# Editing a minibinder against a SnoaL-like polyketide cyclase

The target was a SnoaL-like polyketide cyclase from unclassified Cyanobacteriota.

Target sequence: MTYRSTEQVFRDHLALAQAGDVETDLARNFAPDCVPLTRFGTFMGHAGVRDVAQLVAEQLGPATYDYKTVGWSGELAFLEWTAATDRATIPDGADSFLIQAGQIRAMTIHDSVYPPSTASPQE

Starting binder sequence: MTDEERIYARIAARLERIAAIVLRHYDRMPPGAAQRVLSIIEEFSAVLEREIEKARRGDFPIEVLSS

In silico complex, binder last:
């Protein structure tokens, strides 16, 4: 078997998501028939992931994600994160990932969007 | 409860919450899409249960924390 490990896929995804490089992330890390499950609803395939990424970008604008909890075991990966920008604060970001055959087959995205803080965003 | 068990409990709770949202809108989905989503939720749940069982036996994942 020549597939990347769960750790390899997940670390690459986290780096590319932080960089905002959605197209490289999709090409390397997402199954063509992947299923993102979100509070916006259910999306399908790479087009679905692009739509989710655009919705998040519209809510936050440019953001640096603060990865709080990062872990993996077997076919499961999980992430807890925060972000704060001029446009919004997300204090409770939480994603989980089903990673099989070297690709993300499904992910869940949980977050709540709040108004920006009364101070300027950090960074 | 161990830190690993708490993490998995949070993941399980979030999956259940998302599954509930999906099931509320099931009638509005094309049948093929609905079936695929249910199949993925079932597989995700099965994987999660296997990882919880490993954690109970003391087989823990490698964690990488950033802040």
């Amino acid at each position: 078997m020549t597939y990347r490990s769960t750790e390899q896929v997940f670390r690459d995804h986290l780096a590319l998501a932080q960089a905002g490089d959605v197209e490289t992330d999709l090409a390397r890390n997402f199954a063509p028939d992947c299923v993102p499950l979100t509070r916006f609803g259910t999306f399908m395939g790479h087009a679905g992931v692009r739509d989710v990424a655009q919705l998040v970008a519209e809510q936050l604008g440019p953001a640096t994600y603060d990865y709080k909890t990062v872990g993996w075991s077997g076919e499961l990966a999980f992430l807890e994160w925060t972000a704060a920008t001029d446009r919004a604060t997300i204090p409770d970001g939480a994603d989980s990932f089903l990673i099989q055959a070297g690709q993300i087959r499904a992910m869940t995205i949980h977050d709540s969007v709040y108004p920006p803080s009364t101070a300027s965003p950090q960074e | 409860m161990t830190d690993e068990e708490r993490i998995y409990a949070r993941i399980a709770a979030r999956l259940e919450r998302i599954a509930a949202i999906v099931l509320r809108h099931y009638d509005r989905m094309p049948p093929g899409a609905a079936q695929r989503v249910l199949s993925i939720i079932e597989e995700f749940s099965a994987v999660l249960e296997r990882e919880i069982e490993k954690a109970r036996r003391g087989d823990f994942p490698i964690e990488v924390l950033s802040s």

All structures and binding outcomes here were predicted by a model that scored the interface; none was measured.

## 1. R17E

R17E, in the binder's first helix, scored far above the starting design and became the incumbent, the base for further edits. Arg17 had only grazed target His110, and Glu17 made no lasting contact with the target. The gains lay elsewhere: binder Arg6 formed a salt bridge with target Glu80, while binder Arg10 and Ile11 settled against target Phe78 and Ser96, respectively. Some packing against target Val35, Ala94 and Leu98 was lost. One possible reading is that an acid relieved repulsion along this arginine-rich helix and helped position its neighbours.

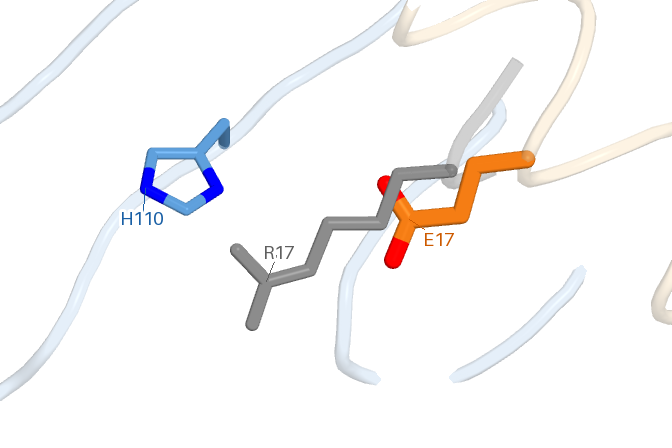
R17E near target His110, with the old side chain in gray, the new one in orange and the target residue in blue. Throughout, dashed lines are the polar contacts of just the one model drawn; a bond that most other predictions lack is treated as absent in the text.

## 2. P61K

The loop edit P61K scored below the incumbent and was dropped. Pro61 had brushed target Ser73, and lysine made similarly faint contact with target Trp72 and Ser73. Binder Arg10 and Phe60 gained contacts, but binder Ile62 lost its packing against that same pair, and binder Leu48 left target Leu76. Proline's rigidity may have helped align the strand that followed it.

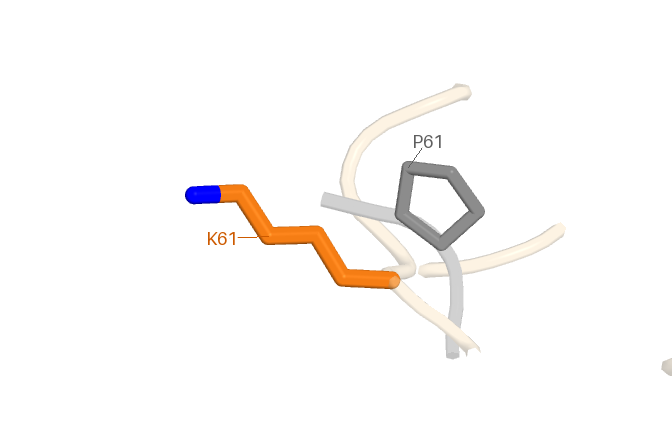
P61K, with no target residue near enough to be drawn.

## 3. E63F

With E63F, in the binder's strand, the variant scored about level with the incumbent and was not kept. Glu63 had rested against target Trp72 and shared a backbone hydrogen bond with it, but also sat near the like charge of target Glu7. Phenylalanine only skimmed target Val70, Gly71 and Trp72. Relief from repulsion plausibly offset the weaker contact.

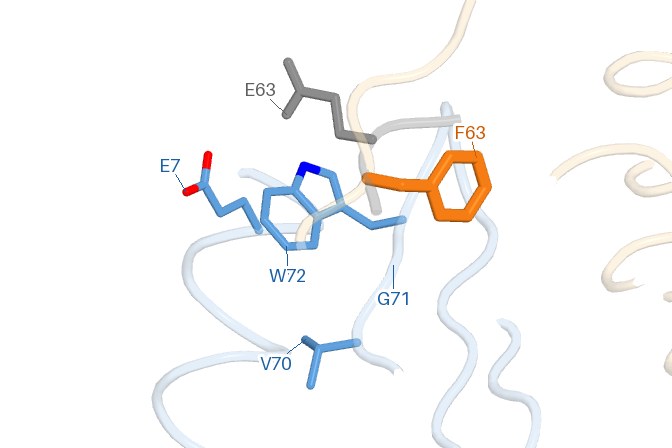
E63F with target Glu7, Val70, Gly71 and Trp72.

## 4. R14Q and I40L

Pairing R14Q in the first helix with I40L in the second put the score far below the incumbent's. Arg14 had lain against target Thr108 and His110 and hydrogen-bonded to the backbone of target Ile109. Glutamine kept the Thr108 packing and bonded instead to target Ser96, Thr108 and the Ala94 backbone. Leu40 retained isoleucine's contacts with target Val35 and Ala106 and added Arg105, while binder Arg50 lost its salt bridge to target Glu75. The extra hydrogen bonds evidently did not compensate, though neither edit could be blamed alone.

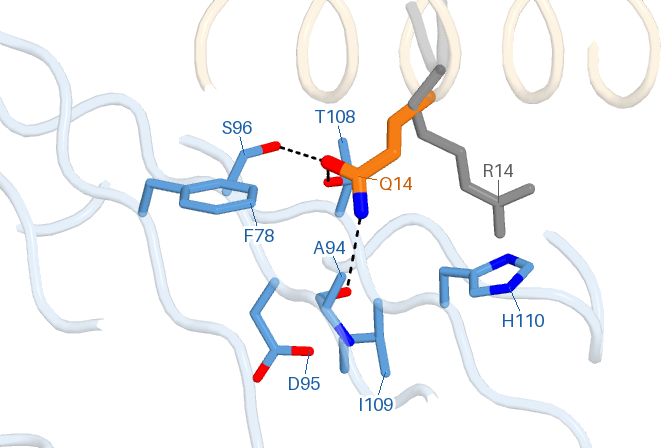
R14Q among target residues including Ala94, Ser96, Thr108, Ile109 and His110.

## 5. R10A

R10A, in the first helix, scored far below the incumbent. Arg10 had combined packing against target Phe78 with a salt bridge to target Glu80, and alanine preserved only the packing. Binder Arg14 also lost its bond to the target Ile109 backbone, and binder Tyr8 slipped off target Leu76. This suggested that arginine's reach and charge helped anchor the helix.

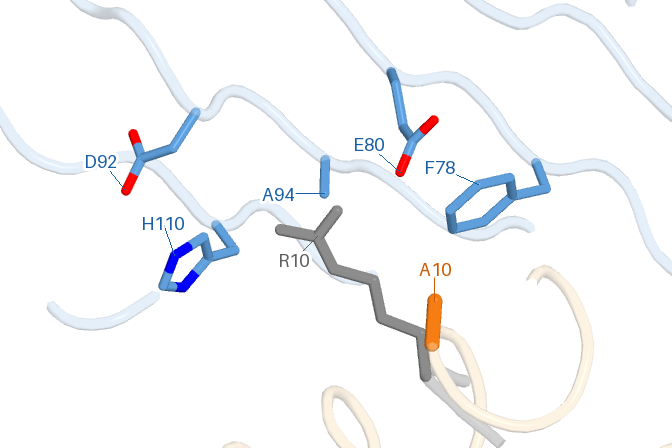
R10A with target Phe78, Glu80, Asp92, Ala94 and His110.

## 6. L15A

The first-helix edit L15A left the score far below the incumbent's. Leu15 had made only glancing contact with target Thr108, and alanine had no stable partner on the target. Nearby packing shifted: binder Ile11 traded target Ser96 for Leu76, and binder Arg14 came away from target Thr108. The leucine may have supported the binder's own core, holding the interface residues in place from behind.

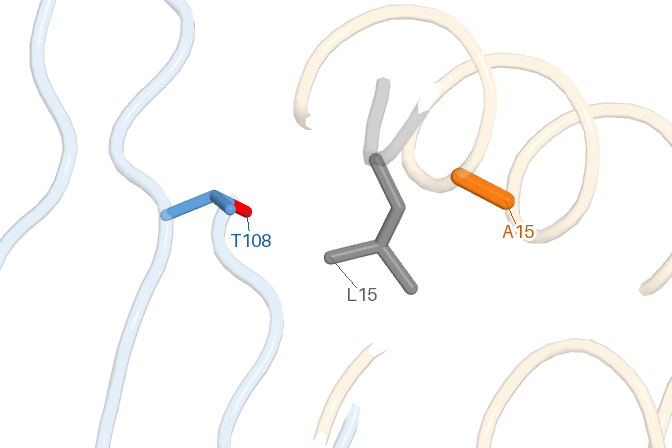
L15A beside target Thr108.

## 7. I11M and E63Y

A variant carrying I11M in the first helix and E63Y in the strand scored far below the incumbent. Previously, Ile11 had nestled against target Phe78 and Ser96, and Glu63 had paired with target Trp72. The edited binder could not be placed reliably, so there were no new contacts to interpret. Since another aromatic residue had been tolerated at position 63, methionine was the likelier culprit, but it was not tested alone.

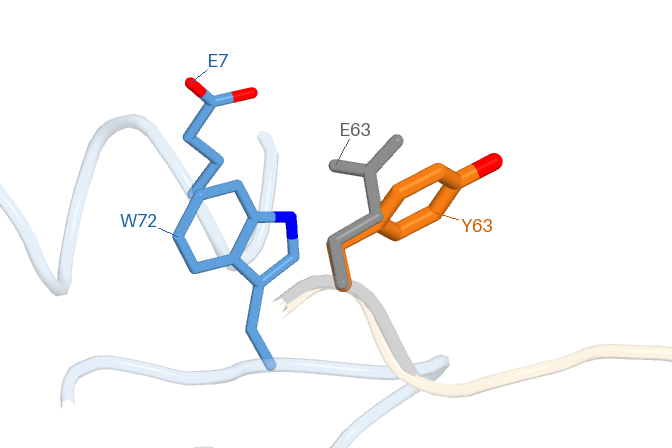
E63Y with target Glu7 and Trp72.

## 8. I21M and E63I

Together, I21M in the first helix and E63I in the strand scored above the incumbent, and both were carried forward with R17E. Ile21 had lacked a regular target contact, whereas methionine just reached target Thr38. Ile63 gave up glutamate's hold on target Trp72, escaped the repulsion from target Glu7 and lightly met target Thr69, Val70 and Gly71. Binder Arg10 gained packing against target Ala94, while binder Arg50 lost its bridge to target Glu75. Isoleucine's preference for strands may have helped, but the credit belonged to the pair.

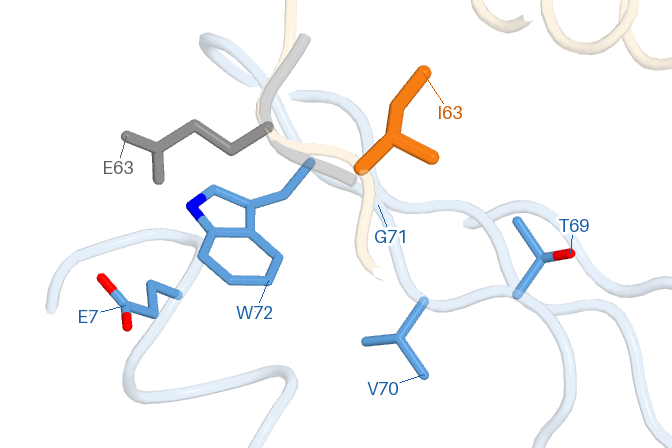
E63I with target Glu7, Thr69, Val70, Gly71 and Trp72.

## 9. P61V

P61V, in the loop, scored below the new incumbent. Where proline had only skirted target Trp72 and Ser73, valine pressed against target Ser73 and Phe78. More direct contact thus brought no predicted benefit. As with lysine, the cost may have come from losing proline's constraint on the backbone.

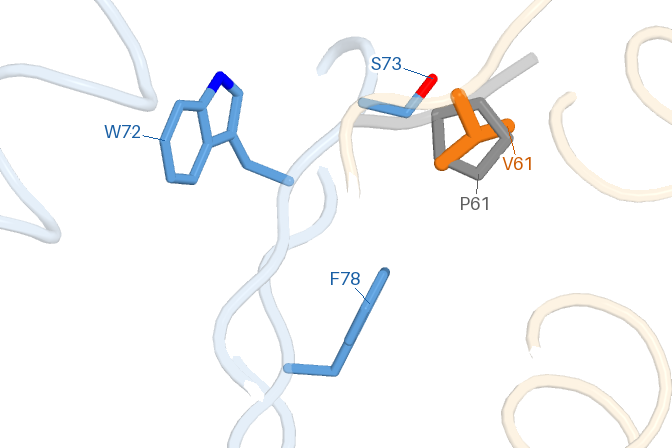
P61V with target Trp72, Ser73 and Phe78.

## 10. I11Q

Making I11Q in the first helix sent the score far below the incumbent's. Isoleucine had fitted against target Phe78 and Ser96; with glutamine, the model found no dependable arrangement of the complex. Burying an amide costs energy unless it finds hydrogen-bond partners, which probably made it a poor match for this spot beside an aromatic ring.

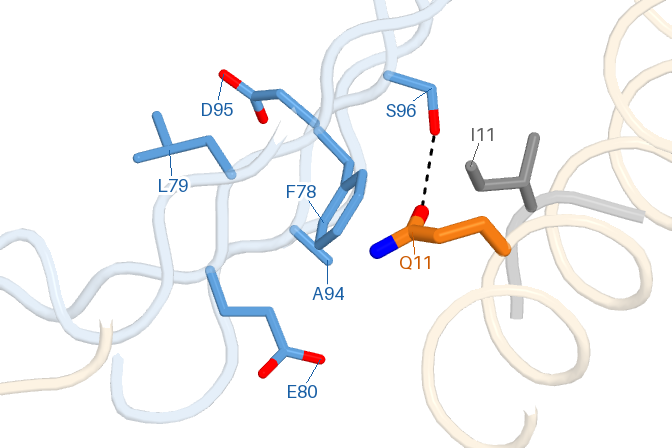
I11Q among target residues including Phe78, Glu80, Ala94 and Ser96.

## 11. L48K

L48K, in the second helix, scored far below the incumbent. Leu48 had made a hydrophobic contact with target Leu76, and the lysine variant's position on the target was too uncertain to read. A charge in this greasy patch could have disrupted the interface, the binder's own packing, or both.

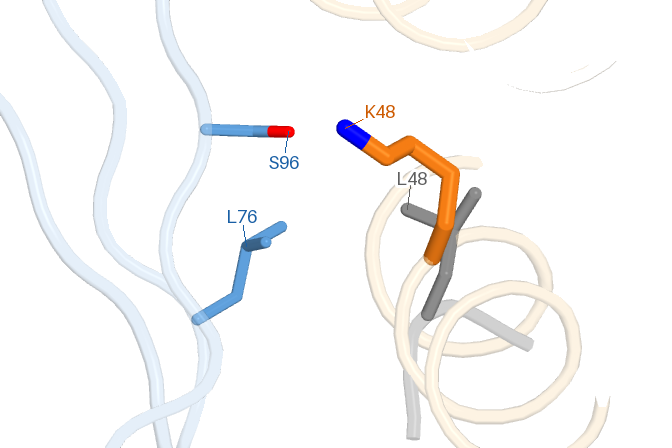
L48K with target Leu76 and Ser96.

## 12. L65P

The strand edit L65P scored roughly the same as the incumbent, which stayed in place. Leu65 had leaned on target Thr69, while proline made no persistent contact. Both helices exchanged some packing, with binder Phe44, for example, trading target Leu76 for Met107. Proline often disrupts strands, but this close to the chain's end it may have had little to disturb.

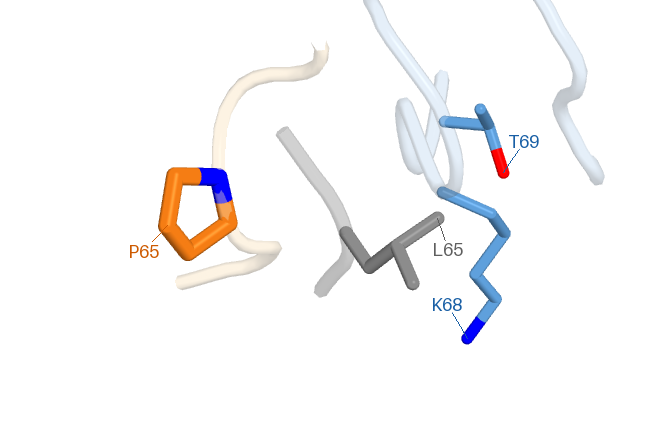
L65P beside target Lys68 and Thr69.

## 13. I41L and D59T

Combining I41L in the second helix with D59T in the loop gave a score below the incumbent's. Binder residue 41 brushed target Leu37 both before and after, and neither Asp59 nor Thr59 engaged the target consistently. The contacts did not explain the decline, and the two edits were not separated.

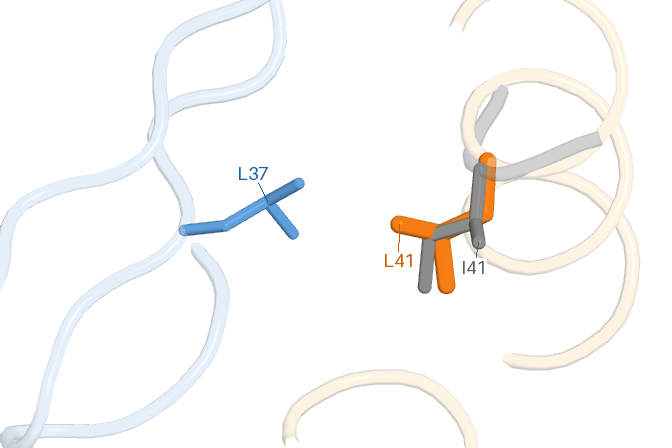
I41L beside target Leu37.

## 14. I18K and F44H

I18K in the first helix and F44H in the second scored about even with the incumbent and were not adopted. Ile18 had contacted target Leu37 and Thr108; lysine kept Leu37 and hydrogen-bonded to the target Thr38 backbone. Phe44 had spanned target Leu76, Ser96, Phe97, Leu98 and Ala106, whereas the smaller histidine ring no longer reached Leu76 or Ala106. Binder Arg10 and Arg14 lost contacts, while binder Tyr8, Val37 and Ile41 gained packing. The tie could have concealed opposing effects, so it did not show that either edit was harmless alone.

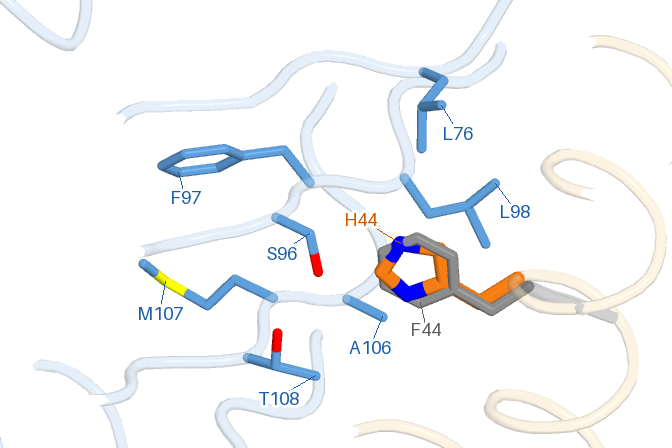
F44H among target residues including Leu76, Ser96, Phe97, Leu98 and Ala106.

## 15. F44M

The second-helix variant F44M scored below the incumbent. Methionine kept the contacts with target Ser96 and Leu98 and added Thr108, but gave up Leu76, Phe97 and Ala106. Binder Ile40 and Val47 also lost packing against target Arg105 and Glu75, respectively. A flat ring may suit this stretch of sheet better than a flexible chain, which would also fit the result with histidine.

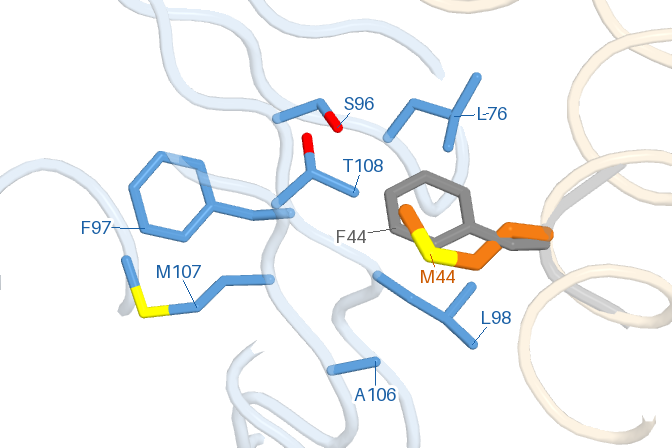
F44M among target residues including Leu76, Ser96, Phe97, Leu98 and Thr108.

## 16. E51K

Reversing a second-helix charge with E51K brought the score below the incumbent's. Like glutamate, lysine hydrogen-bonded to target Ser73 and lay against Ser73 and Leu76, so the direct contacts offered no explanation. Elsewhere, binder Leu48 parted from target Leu76 and binder Ile40 from target Arg105, hinting at a less snug seat for the helix.

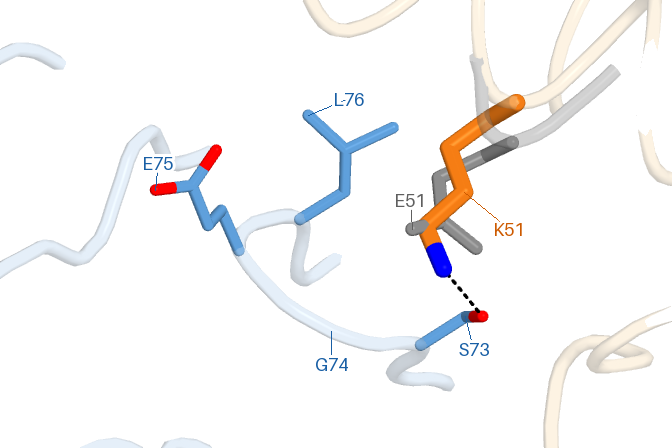
E51K with target Ser73, Gly74, Glu75 and Leu76.

## 17. Y8T

Y8T, in the first helix, scored below the incumbent. Tyrosine had been in marginal contact with target Ser73 and Leu76, and threonine held on to neither. Binder Ile62 also lost its packing against target Trp72. The large ring may have braced the binder's strand, and threonine is also a relatively poor helix former.

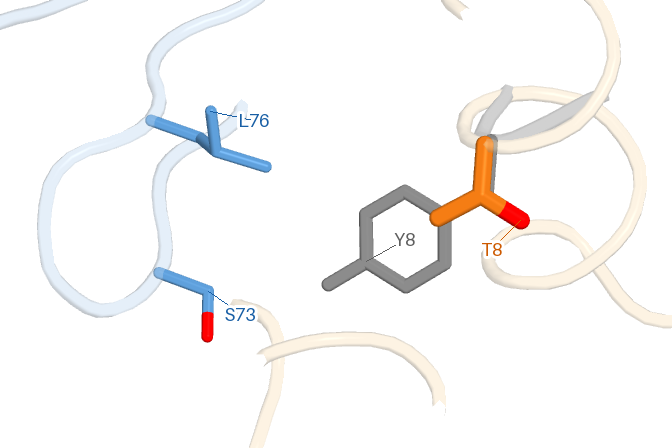
Y8T with target Ser73 and Leu76.

## 18. I11L

With I11L in the first helix, the score was essentially unchanged, and the incumbent was retained. Leucine kept isoleucine's contact with target Ser96 but exchanged target Phe78 for Thr108, which binder Ile18 relinquished. Binder Lys54 gained a hydrogen bond to target Ser73. Read alongside the glutamine and methionine variants, this suggested a preference for a branched hydrophobic side chain at position 11.

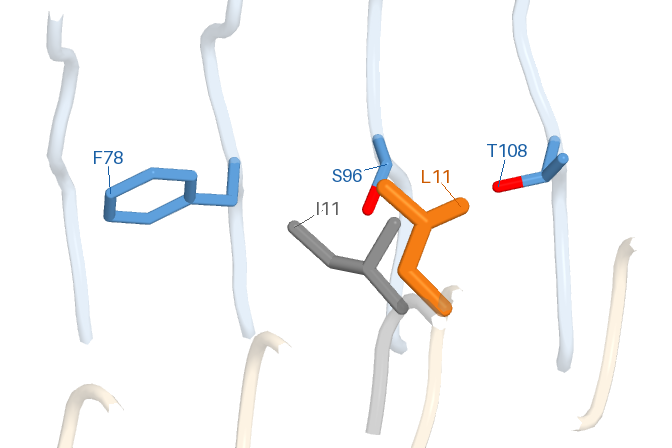
I11L with target Phe78, Ser96 and Thr108.

## The best design and what the target wants

The best design carried R17E, I21M and E63I. It scored far above the start, and its interface was predicted with confidence.

Final binder sequence: MTDEERIYARIAARLEEIAAMVLRHYDRMPPGAAQRVLSIIEEFSAVLEREIEKARRGDFPIIVLSS

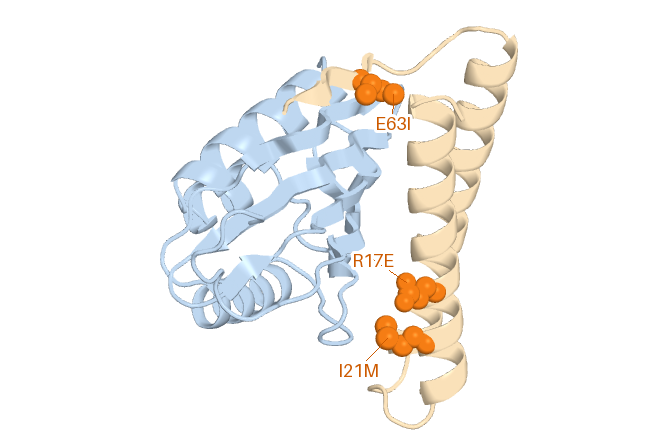
The final complex, with the target in pale blue, the binder in pale orange and the side chains changed from the start as orange spheres.

The predictions favored two helices laying hydrophobic side chains across the target's sheet. That meant isoleucine or leucine at binder position 11 near target Ser96, a ring such as phenylalanine at 44 over target Ser96 to Leu98, and leucine at 48 against target Leu76. Binder Ile7, Ile18, Val37, Ile40 and Val47 extended this patch.

Around it, they favored binder Arg10 bridging to target Glu80, glutamate over lysine at 51 beside target Ser73, and glutamate over arginine at 17. Binder Arg14, against target Thr108 and His110, also looked worth keeping, though it was changed only in a pair. In the binder's strand, Ile62, Val64 and Ser66 made backbone hydrogen bonds with target Trp72, Val70 and Lys68, while the intervening positions 63 and 65 tolerated some variation.

The predictions disfavored a polar side chain at binder position 11, a charge at 48, methionine at 44 and the removal of Arg10's salt bridge. They also argued against shrinking binder Tyr8 or Leu15, or replacing Pro61, residues that hardly met the target but may have held the binder in shape.